Tuning a minibinder against a fungal galacturonidase

The target is galacturonan 1,4-alpha-galacturonidase from Hypocreomycetidae, possibly just one domain of it: MMFSPQLLVGLLNLPSLALASPHASPQSIPDDQRYCHVPASCSHGGDDAPRILAAIKKCNNGGTVVLDKVYRIASPLDLTFLQHIDIVITGEIHFADEDVYYWAENSFKYKFQNQSVFWKLGGEDVNIYGDLGNDKSVIDGHGQAYWEEIRTNKSLFRPMLFAFDGMHGAVMSNLRMRNPPHWFNIIANSSDILISNIHLNATSLNRVVIANSDGWDTIRI

The starting binder has 67 residues: MKEKTYREVVGDGLLVIEMKDKTMIIKYADISGEEPKPSAMRLKFKSEEDMLEFFKELLELVKEIKQ

Predicted starting complex, target first:
Amino acid sequence: MMFSPQLLVGLLNLPSLALASPHASPQSIPDDQRYCHVPASCSHGGDDAPRILAAIKKCNNGGTVVLDKVYRIASPLDLTFLQHIDIVITGEIHFADEDVYYWAENSFKYKFQNQSVFWKLGGEDVNIYGDLGNDKSVIDGHGQAYWEEIRTNKSLFRPMLFAFDGMHGAVMSNLRMRNPPHWFNIIANSSDILISNIHLNATSLNRVVIANSDGWDTIRI
Amino acid sequence: MKEKTYREVVGDGLLVIEMKDKTMIIKYADISGEEPKPSAMRLKFKSEEDMLEFFKELLELVKEIKQ
């Protein structure tokens, strides 16, 4: 049975009496959901990580963070404190690539396989989703700069997009991810994770061979 | 009874559907502006059979509209 989400939104616009039936008792209710928007960065050299972190802290424990603009992430985000939070990515997330050695040194490191990540995600009841119907809804790792640099420095740490670390109960869905510098996720000490409808694309702009930019997977624990 | 939540961006808003036992809560919030415009509805069903019949009837209505 194919079921359109737009149909369900349409129900909210109908009078409750029109939905009354022997099968259901409809009732309009208030929605006290807390929403946290993050201002746009208009500066090429800016770092939106502190403002994103502040919004996540504000909406932690029941709220929704809306990332609907073009953001530049130039410092690591340790998000292992999450509790009952939605993070919606309808805008663009760009990991800064002007200094790949900054990230090689300052990204979060994992002992097995000597790997690193841009984002560390953990906590309880966390839902991260975007909009695959909107080509501006994207997480971009800017892998090209790393793929060029490893040609001369093979020991360079290349961050993956994220790790789930101590995550219990999460859904990550409907996300477009592109150009991860390296193999794009780690799951450590986590349970009850659903990952679905992830569109991954890795393309070298200079015909450099893309190394270890593998796809995505669905993990059930 | 299963508890499930469905989340999707629909148009300029966020759709959240919560299912628990025989109750469905449909939430939608237009987030295109700085002032979100939320709305929500609770649907209580007498039984699982009634829930299936409700959505079957709703699907038939949608088929008529799409013609």

The site combines the target's N-terminal region with a strand surface bearing D86, V88 and Y129. At the start, the binder meets it with four strands, their loops and a helix. All structures and outcomes here are computed predictions, unverified by experiment. Each mutant is compared with the parent, the best design so far.

1. True or false: swapping P to A at position 36 would cost the binder some binding. Result: false; predicted binding improves, and this mutant becomes the parent. The loop residue rests on target Y35 both before and after, while binder I31 loses touch with that ring. Alanine may let the loop relax, but the contacts don't explain the gain.

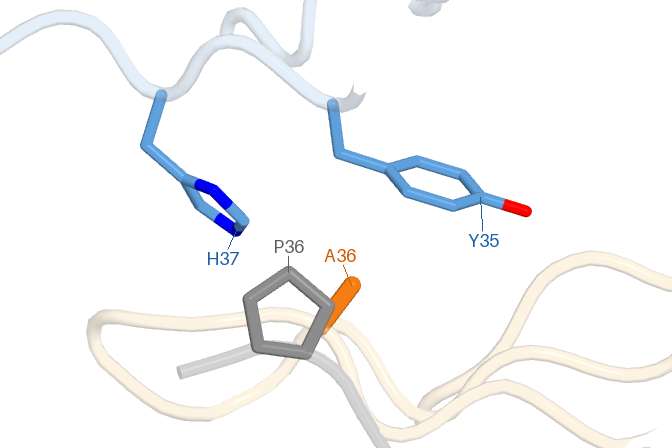
P36A beside target Y35 and H37, with the old side chain gray, the new one orange and target residues blue. In every panel, a dashed line is a polar contact in that particular model; a bond that most other predictions lack is treated as absent in the text.

2. Does binding rise after R to Y at position 7 and D to Q at 50? Result: no, it is predicted to fall sharply, with no reliable pose. In the parent's first strand, R7 forms a salt bridge with target D86, hydrogen-bonds to N127 and lies against Y129. Helix residue D50 hydrogen-bonds to target H23. Tyrosine cannot supply arginine's charge, though either swap could be responsible.

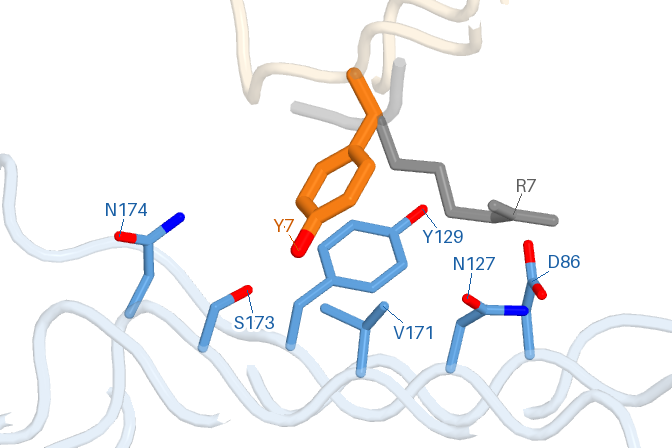
R7Y, overlaid on the parent's pose, near target D86, N127 and Y129.

3. Suppose we swap M to T at position 41. Would that be an upgrade? Result: no, the prediction is a wash, so the parent stays. In the fourth strand, methionine reaches target L12, whereas the shorter threonine only grazes P26 through I29. That hydrophobic contact appears dispensable.

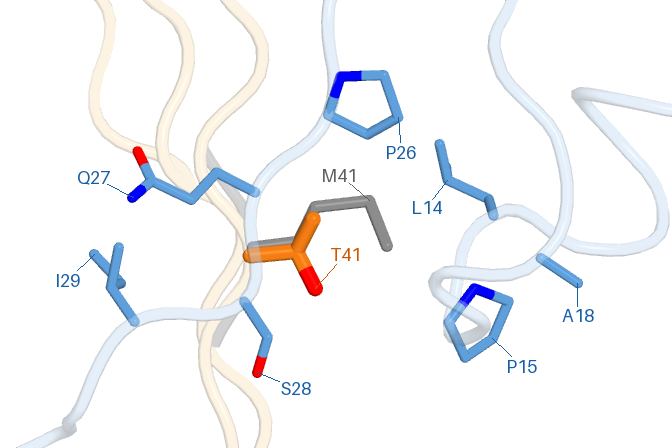
M41T near target P26, Q27, S28 and I29.

4. Which way, if any, would R to H at position 7 and V to L at 62 move binding? Result: steeply downward in the prediction, leaving the pose uncertain. Histidine is shorter than arginine and mostly neutral, a poor partner for target D86. The other swap enlarges a helix residue touching target L7, so the blame can't be assigned.

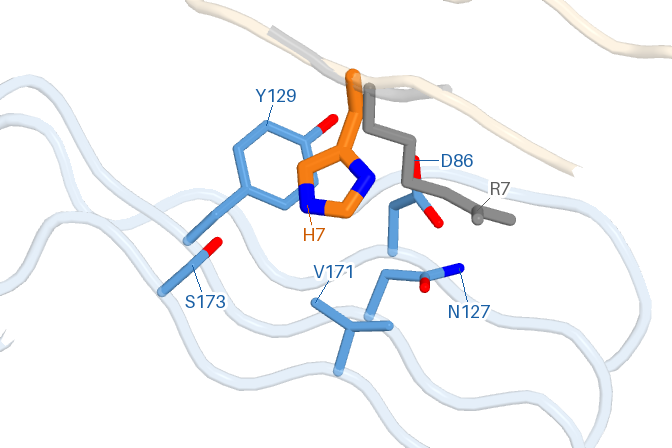
R7H near target D86, N127 and Y129.

5. True or false: R to S at position 7, alone, would weaken binding. Result: true; the predicted loss is large, and no convincing pose remains. Serine has neither the charge to pair with target D86 nor the length to span N127 and Y129. Losing arginine could therefore account for mutants 2 and 4 as well.

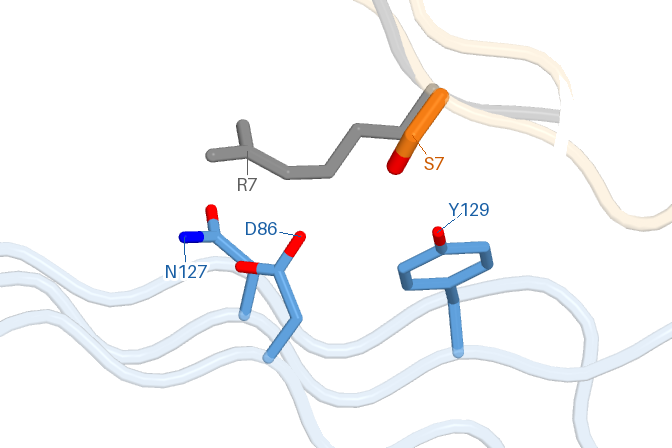
R7S, placed on the parent's pose, with target D86, N127 and Y129.

6. Will binding go up with I to Q at position 26? Result: no, expected binding plunges, and the binder's placement becomes unclear. I26, in the third strand, sits against target L12. A polar amide probably suits this greasy patch poorly, and it may also unsettle the binder's own core.

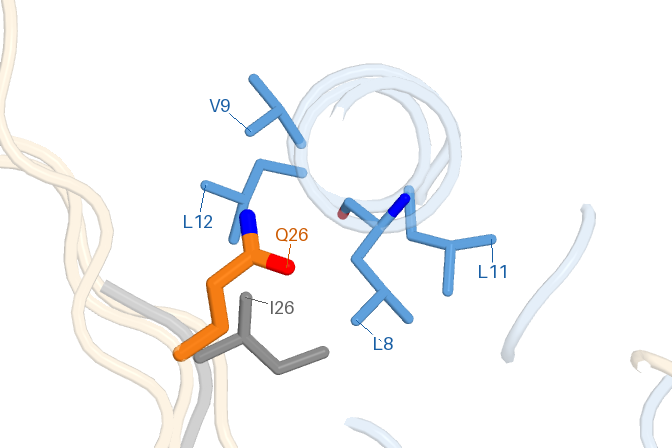
I26Q, overlaid on the parent's pose, near target L8, V9, L11 and L12.

7. Say we swap A to F at position 40, K to T at 44 and F to Q at 54. Is that an upgrade? Result: no, a predicted downgrade, without a dependable pose. The backbones of A40 and K44 pair with target I29 and S25, while helix residue F54 only brushes S21 and H23. A bulky ring at 40 might crowd the strand pairing, but no swap is tested alone.

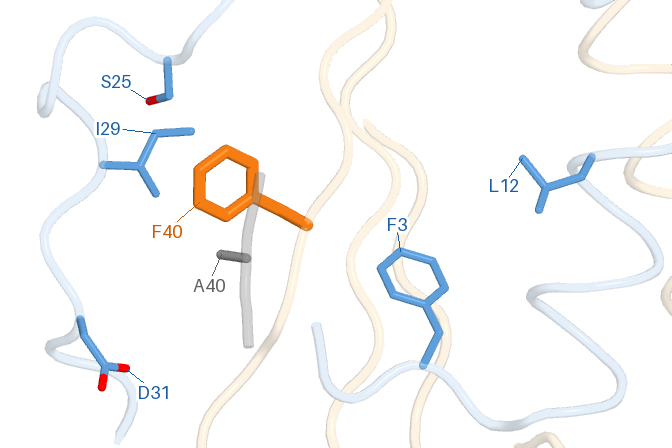
A40F with target S25, I29 and D31.

8. Where would P to N at position 38 send binding? Result: downward, by prediction. Both residues touch target D31 from the fourth strand. Elsewhere, binder I31 regains target Y35 and binder L59 meets F3, but I31's backbone hydrogen bond to H37 and M41's contact with L12 disappear. Proline's rigidity may help position the preceding loop.

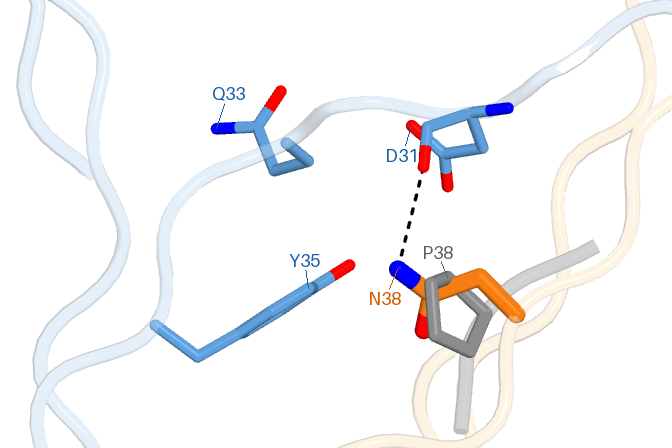
P38N beside target D31, Q33 and Y35.

9. True or false: E to K at position 8, V to L at 9 and L to I at 58 would cost binding. Result: true; modelled binding drops heavily, and the pose is unresolved. In the parent, E8 touches target P5, V9 nestles against T90, Y129 and D131, and helix residue L58 meets L7. Leucine could be too large at 9, though the charge reversal or the helix swap might matter as much.

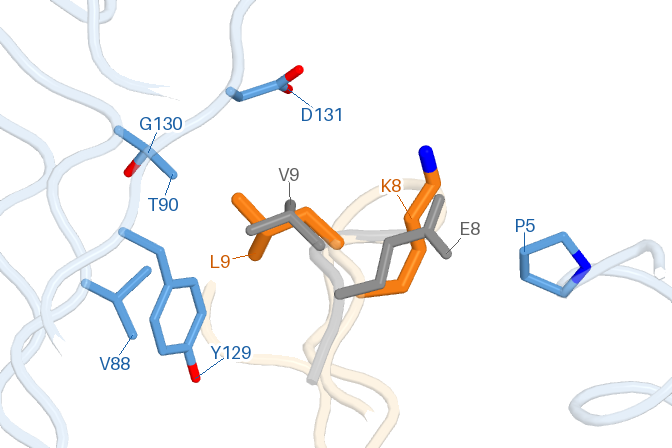
V9L and E8K near target P5, T90, Y129 and D131.

10. Does R to L at position 42 raise binding? Result: no, predicted binding falls. Leucine keeps the fourth strand's backbone pairing with target Q27 and the packing on I29. It cannot make arginine's additional hydrogen bond to Q27, which likely explains the decline.

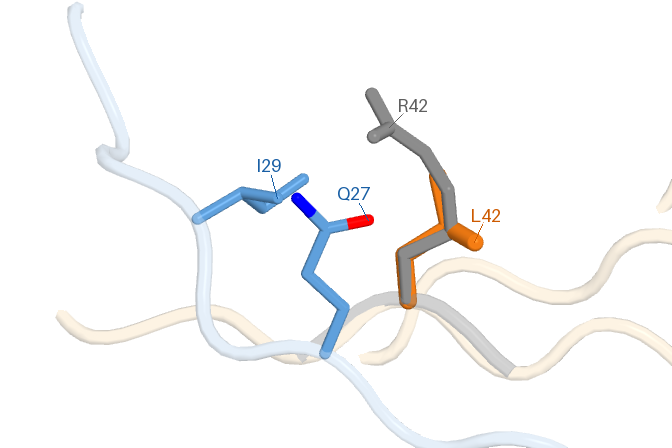
R42L with target Q27 and I29.

11. Suppose K becomes Y at position 27. Would binding benefit? Result: no, it is a major predicted downgrade, with no settled pose. This third-strand lysine only skims target L12, D31 and Q33. Even so, a flexible positive side chain plausibly suits the acidic D31 better than a bulky neutral ring does.

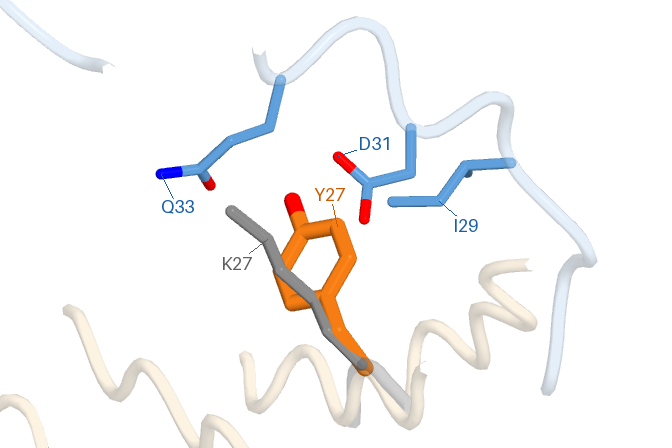
K27Y, placed on the parent's pose, near target I29, D31 and Q33.

12. In what direction would E to M at position 8, E to L at 35 and L to E at 58 move binding? Result: far downward in the prediction, and the pose is unreliable. The parent's E8 touches target P5, and its loop residue E35 grazes H37. Replacing L58 puts a charge where leucine meets target L7, a plausible but unisolated cause.

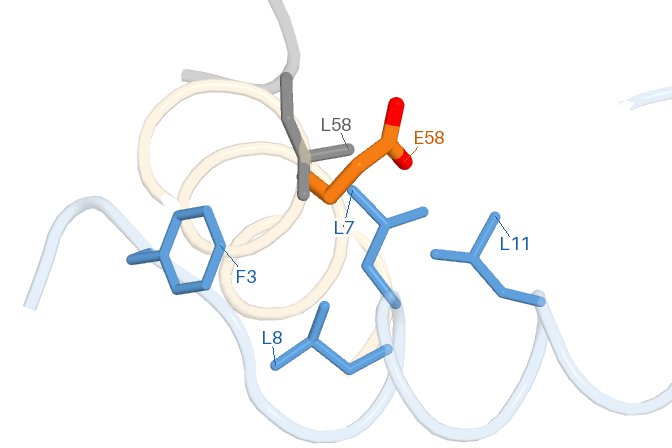
L58E, overlaid on the parent's pose, near target F3, L7, L8 and L11.

13. True or false: F to Y at position 45 would reduce binding. Result: false; predicted binding holds about level, and the parent stays. The loop's ring still lies on target A24 and now also touches H23. The extra hydroxyl seems tolerated, with no evident benefit.

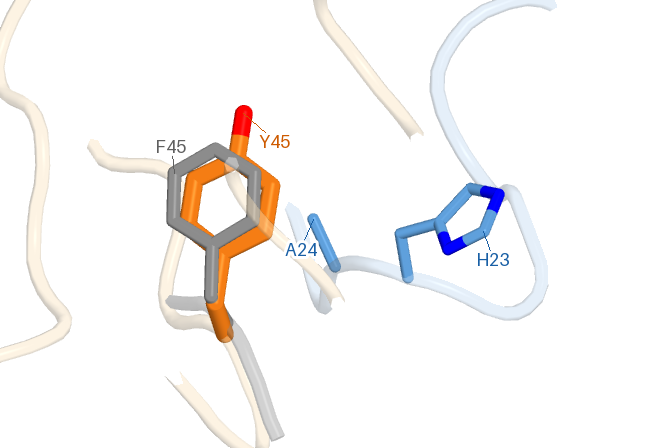
F45Y beside target H23 and A24.

14. Does binding climb after A to L at position 36 and D to S at 50? Result: no, computed binding falls steeply, with no trustworthy pose. Leucine adds bulk where alanine meets target Y35, and serine may not reach H23 as aspartate does. Their effects can't be separated.

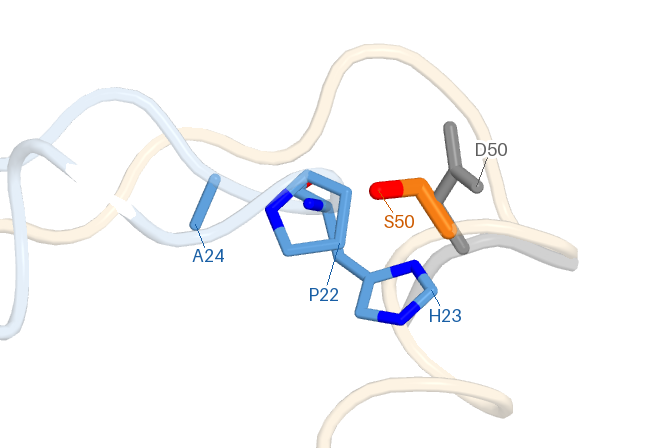
D50S, placed on the parent's pose, with target P22, H23 and A24.

15. Imagine swapping L to G at position 14. An upgrade? Result: no, a large predicted downgrade that leaves the pose in doubt. L14 covers target V88 from the second strand. Glycine removes that hydrophobic contact and probably loosens the strand too.

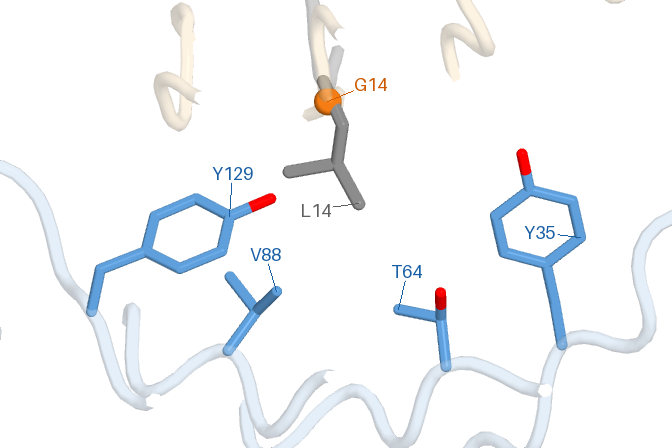
L14G, overlaid on the parent's pose, near target Y35, T64, V88 and Y129.

16. Which way would V to K at position 16 shift binding? Result: upward, by prediction, and this mutant becomes the parent. Valine, in the second strand, has no steady target contact. Lysine reaches out to hydrogen-bond with target Q33 and T64 and form a salt bridge with D86, likely exploiting polar partners beyond valine's reach. Binder E57 also gains packing against target H23.

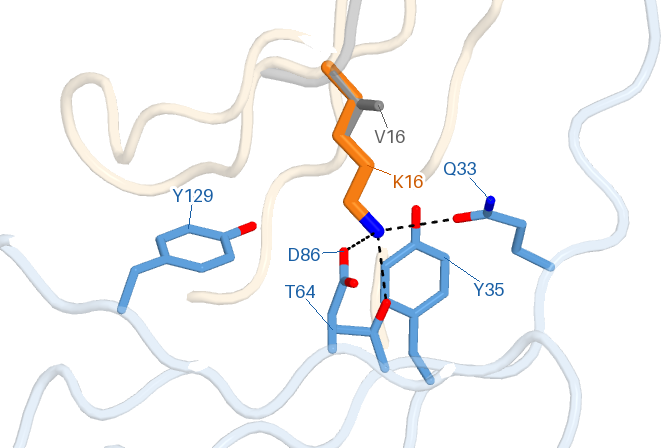
V16K with target Q33, T64 and D86.

17. True or false: S to N at position 39 and F to N at 54 would cost binding. Result: false; predicted binding rises, and both swaps carry forward. Position 39 only brushes target D31 either way, while 54 trades H23 for A20 as the pose shifts. Binder K66 gains a salt bridge with target D131, but K44 loses its backbone pairing with S25, and F45 leaves H23 and A24. These mixed changes don't single out a cause.

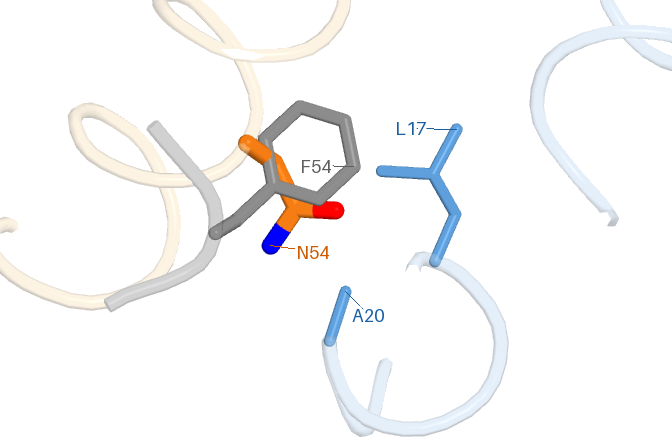
F54N near target L17 and A20, with the old binder laid onto the new pose.

18. Does binding rise with L to V at position 14, K to R at 27 and K to T at 44? Result: yes, it is predicted to rise, and all three swaps are kept. V14 retains target V88 and adds Y129. R27 turns lysine's simple contact with target D31 into a salt bridge and also touches Q33. T44 gives up a backbone bond to target H23. Binder A40 gains target D31 and F45 regains A24, while N54 leaves A20. The new packing and charge pairing are plausible contributors, though neither is isolated.

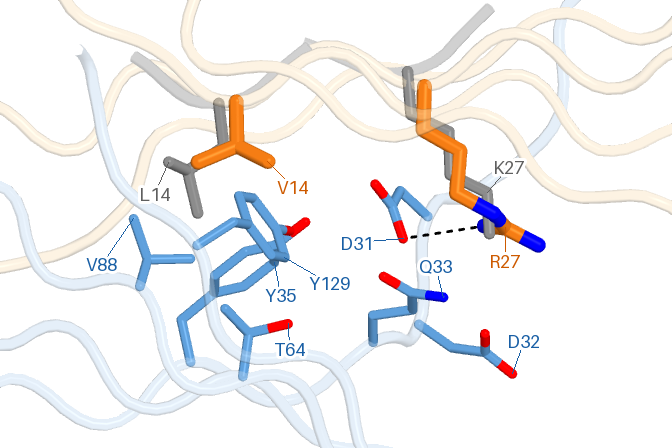
L14V and K27R near target D31, Q33, V88 and Y129.

Mutant 18 is the best design overall, with a confidently modelled interface and far better predicted binding than the start. It carries L14V, V16K, K27R, P36A, S39N, K44T and F54N: MKEKTYREVVGDGVLKIEMKDKTMIIRYADISGEEAKPNAMRLTFKSEEDMLENFKELLELVKEIKQ

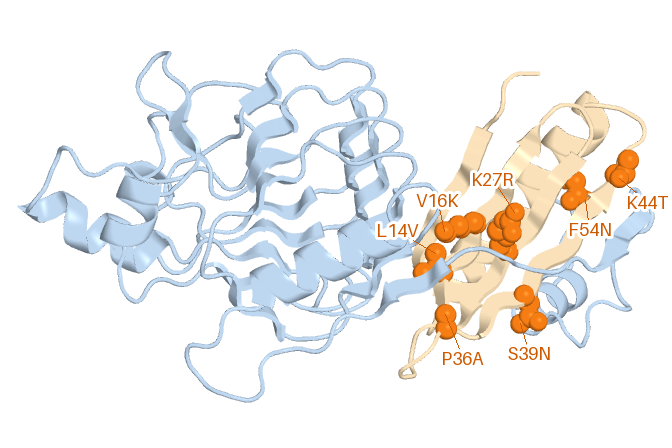
The final complex, with the target pale blue, the binder pale orange and side chains that differ from the start as orange spheres.

What does this target want? The predictions favor long, positive side chains facing its aspartates: binder R7 and K16 at D86, and R27 at D31. They favor modest hydrophobic residues at binder positions 9 and 14, covering target T90, V88 and Y129. Binder A40 and R42 pair backbones with target I29 and Q27, with arginine adding a useful hydrogen bond. Around the binder's loop, alanine at 36 and proline at 38 are preferred, while position 41 tolerates threonine and 45 tolerates tyrosine.

The same predictions argue against replacing R7, or placing glycine at 14, tyrosine at 27, asparagine at 38 or leucine at 42. Position 26 is best kept hydrophobic, although it has no steady target contact in the final pose. Bulk at 36 or 40 and charge at 58 are weaker warnings, since each was tried only alongside other swaps.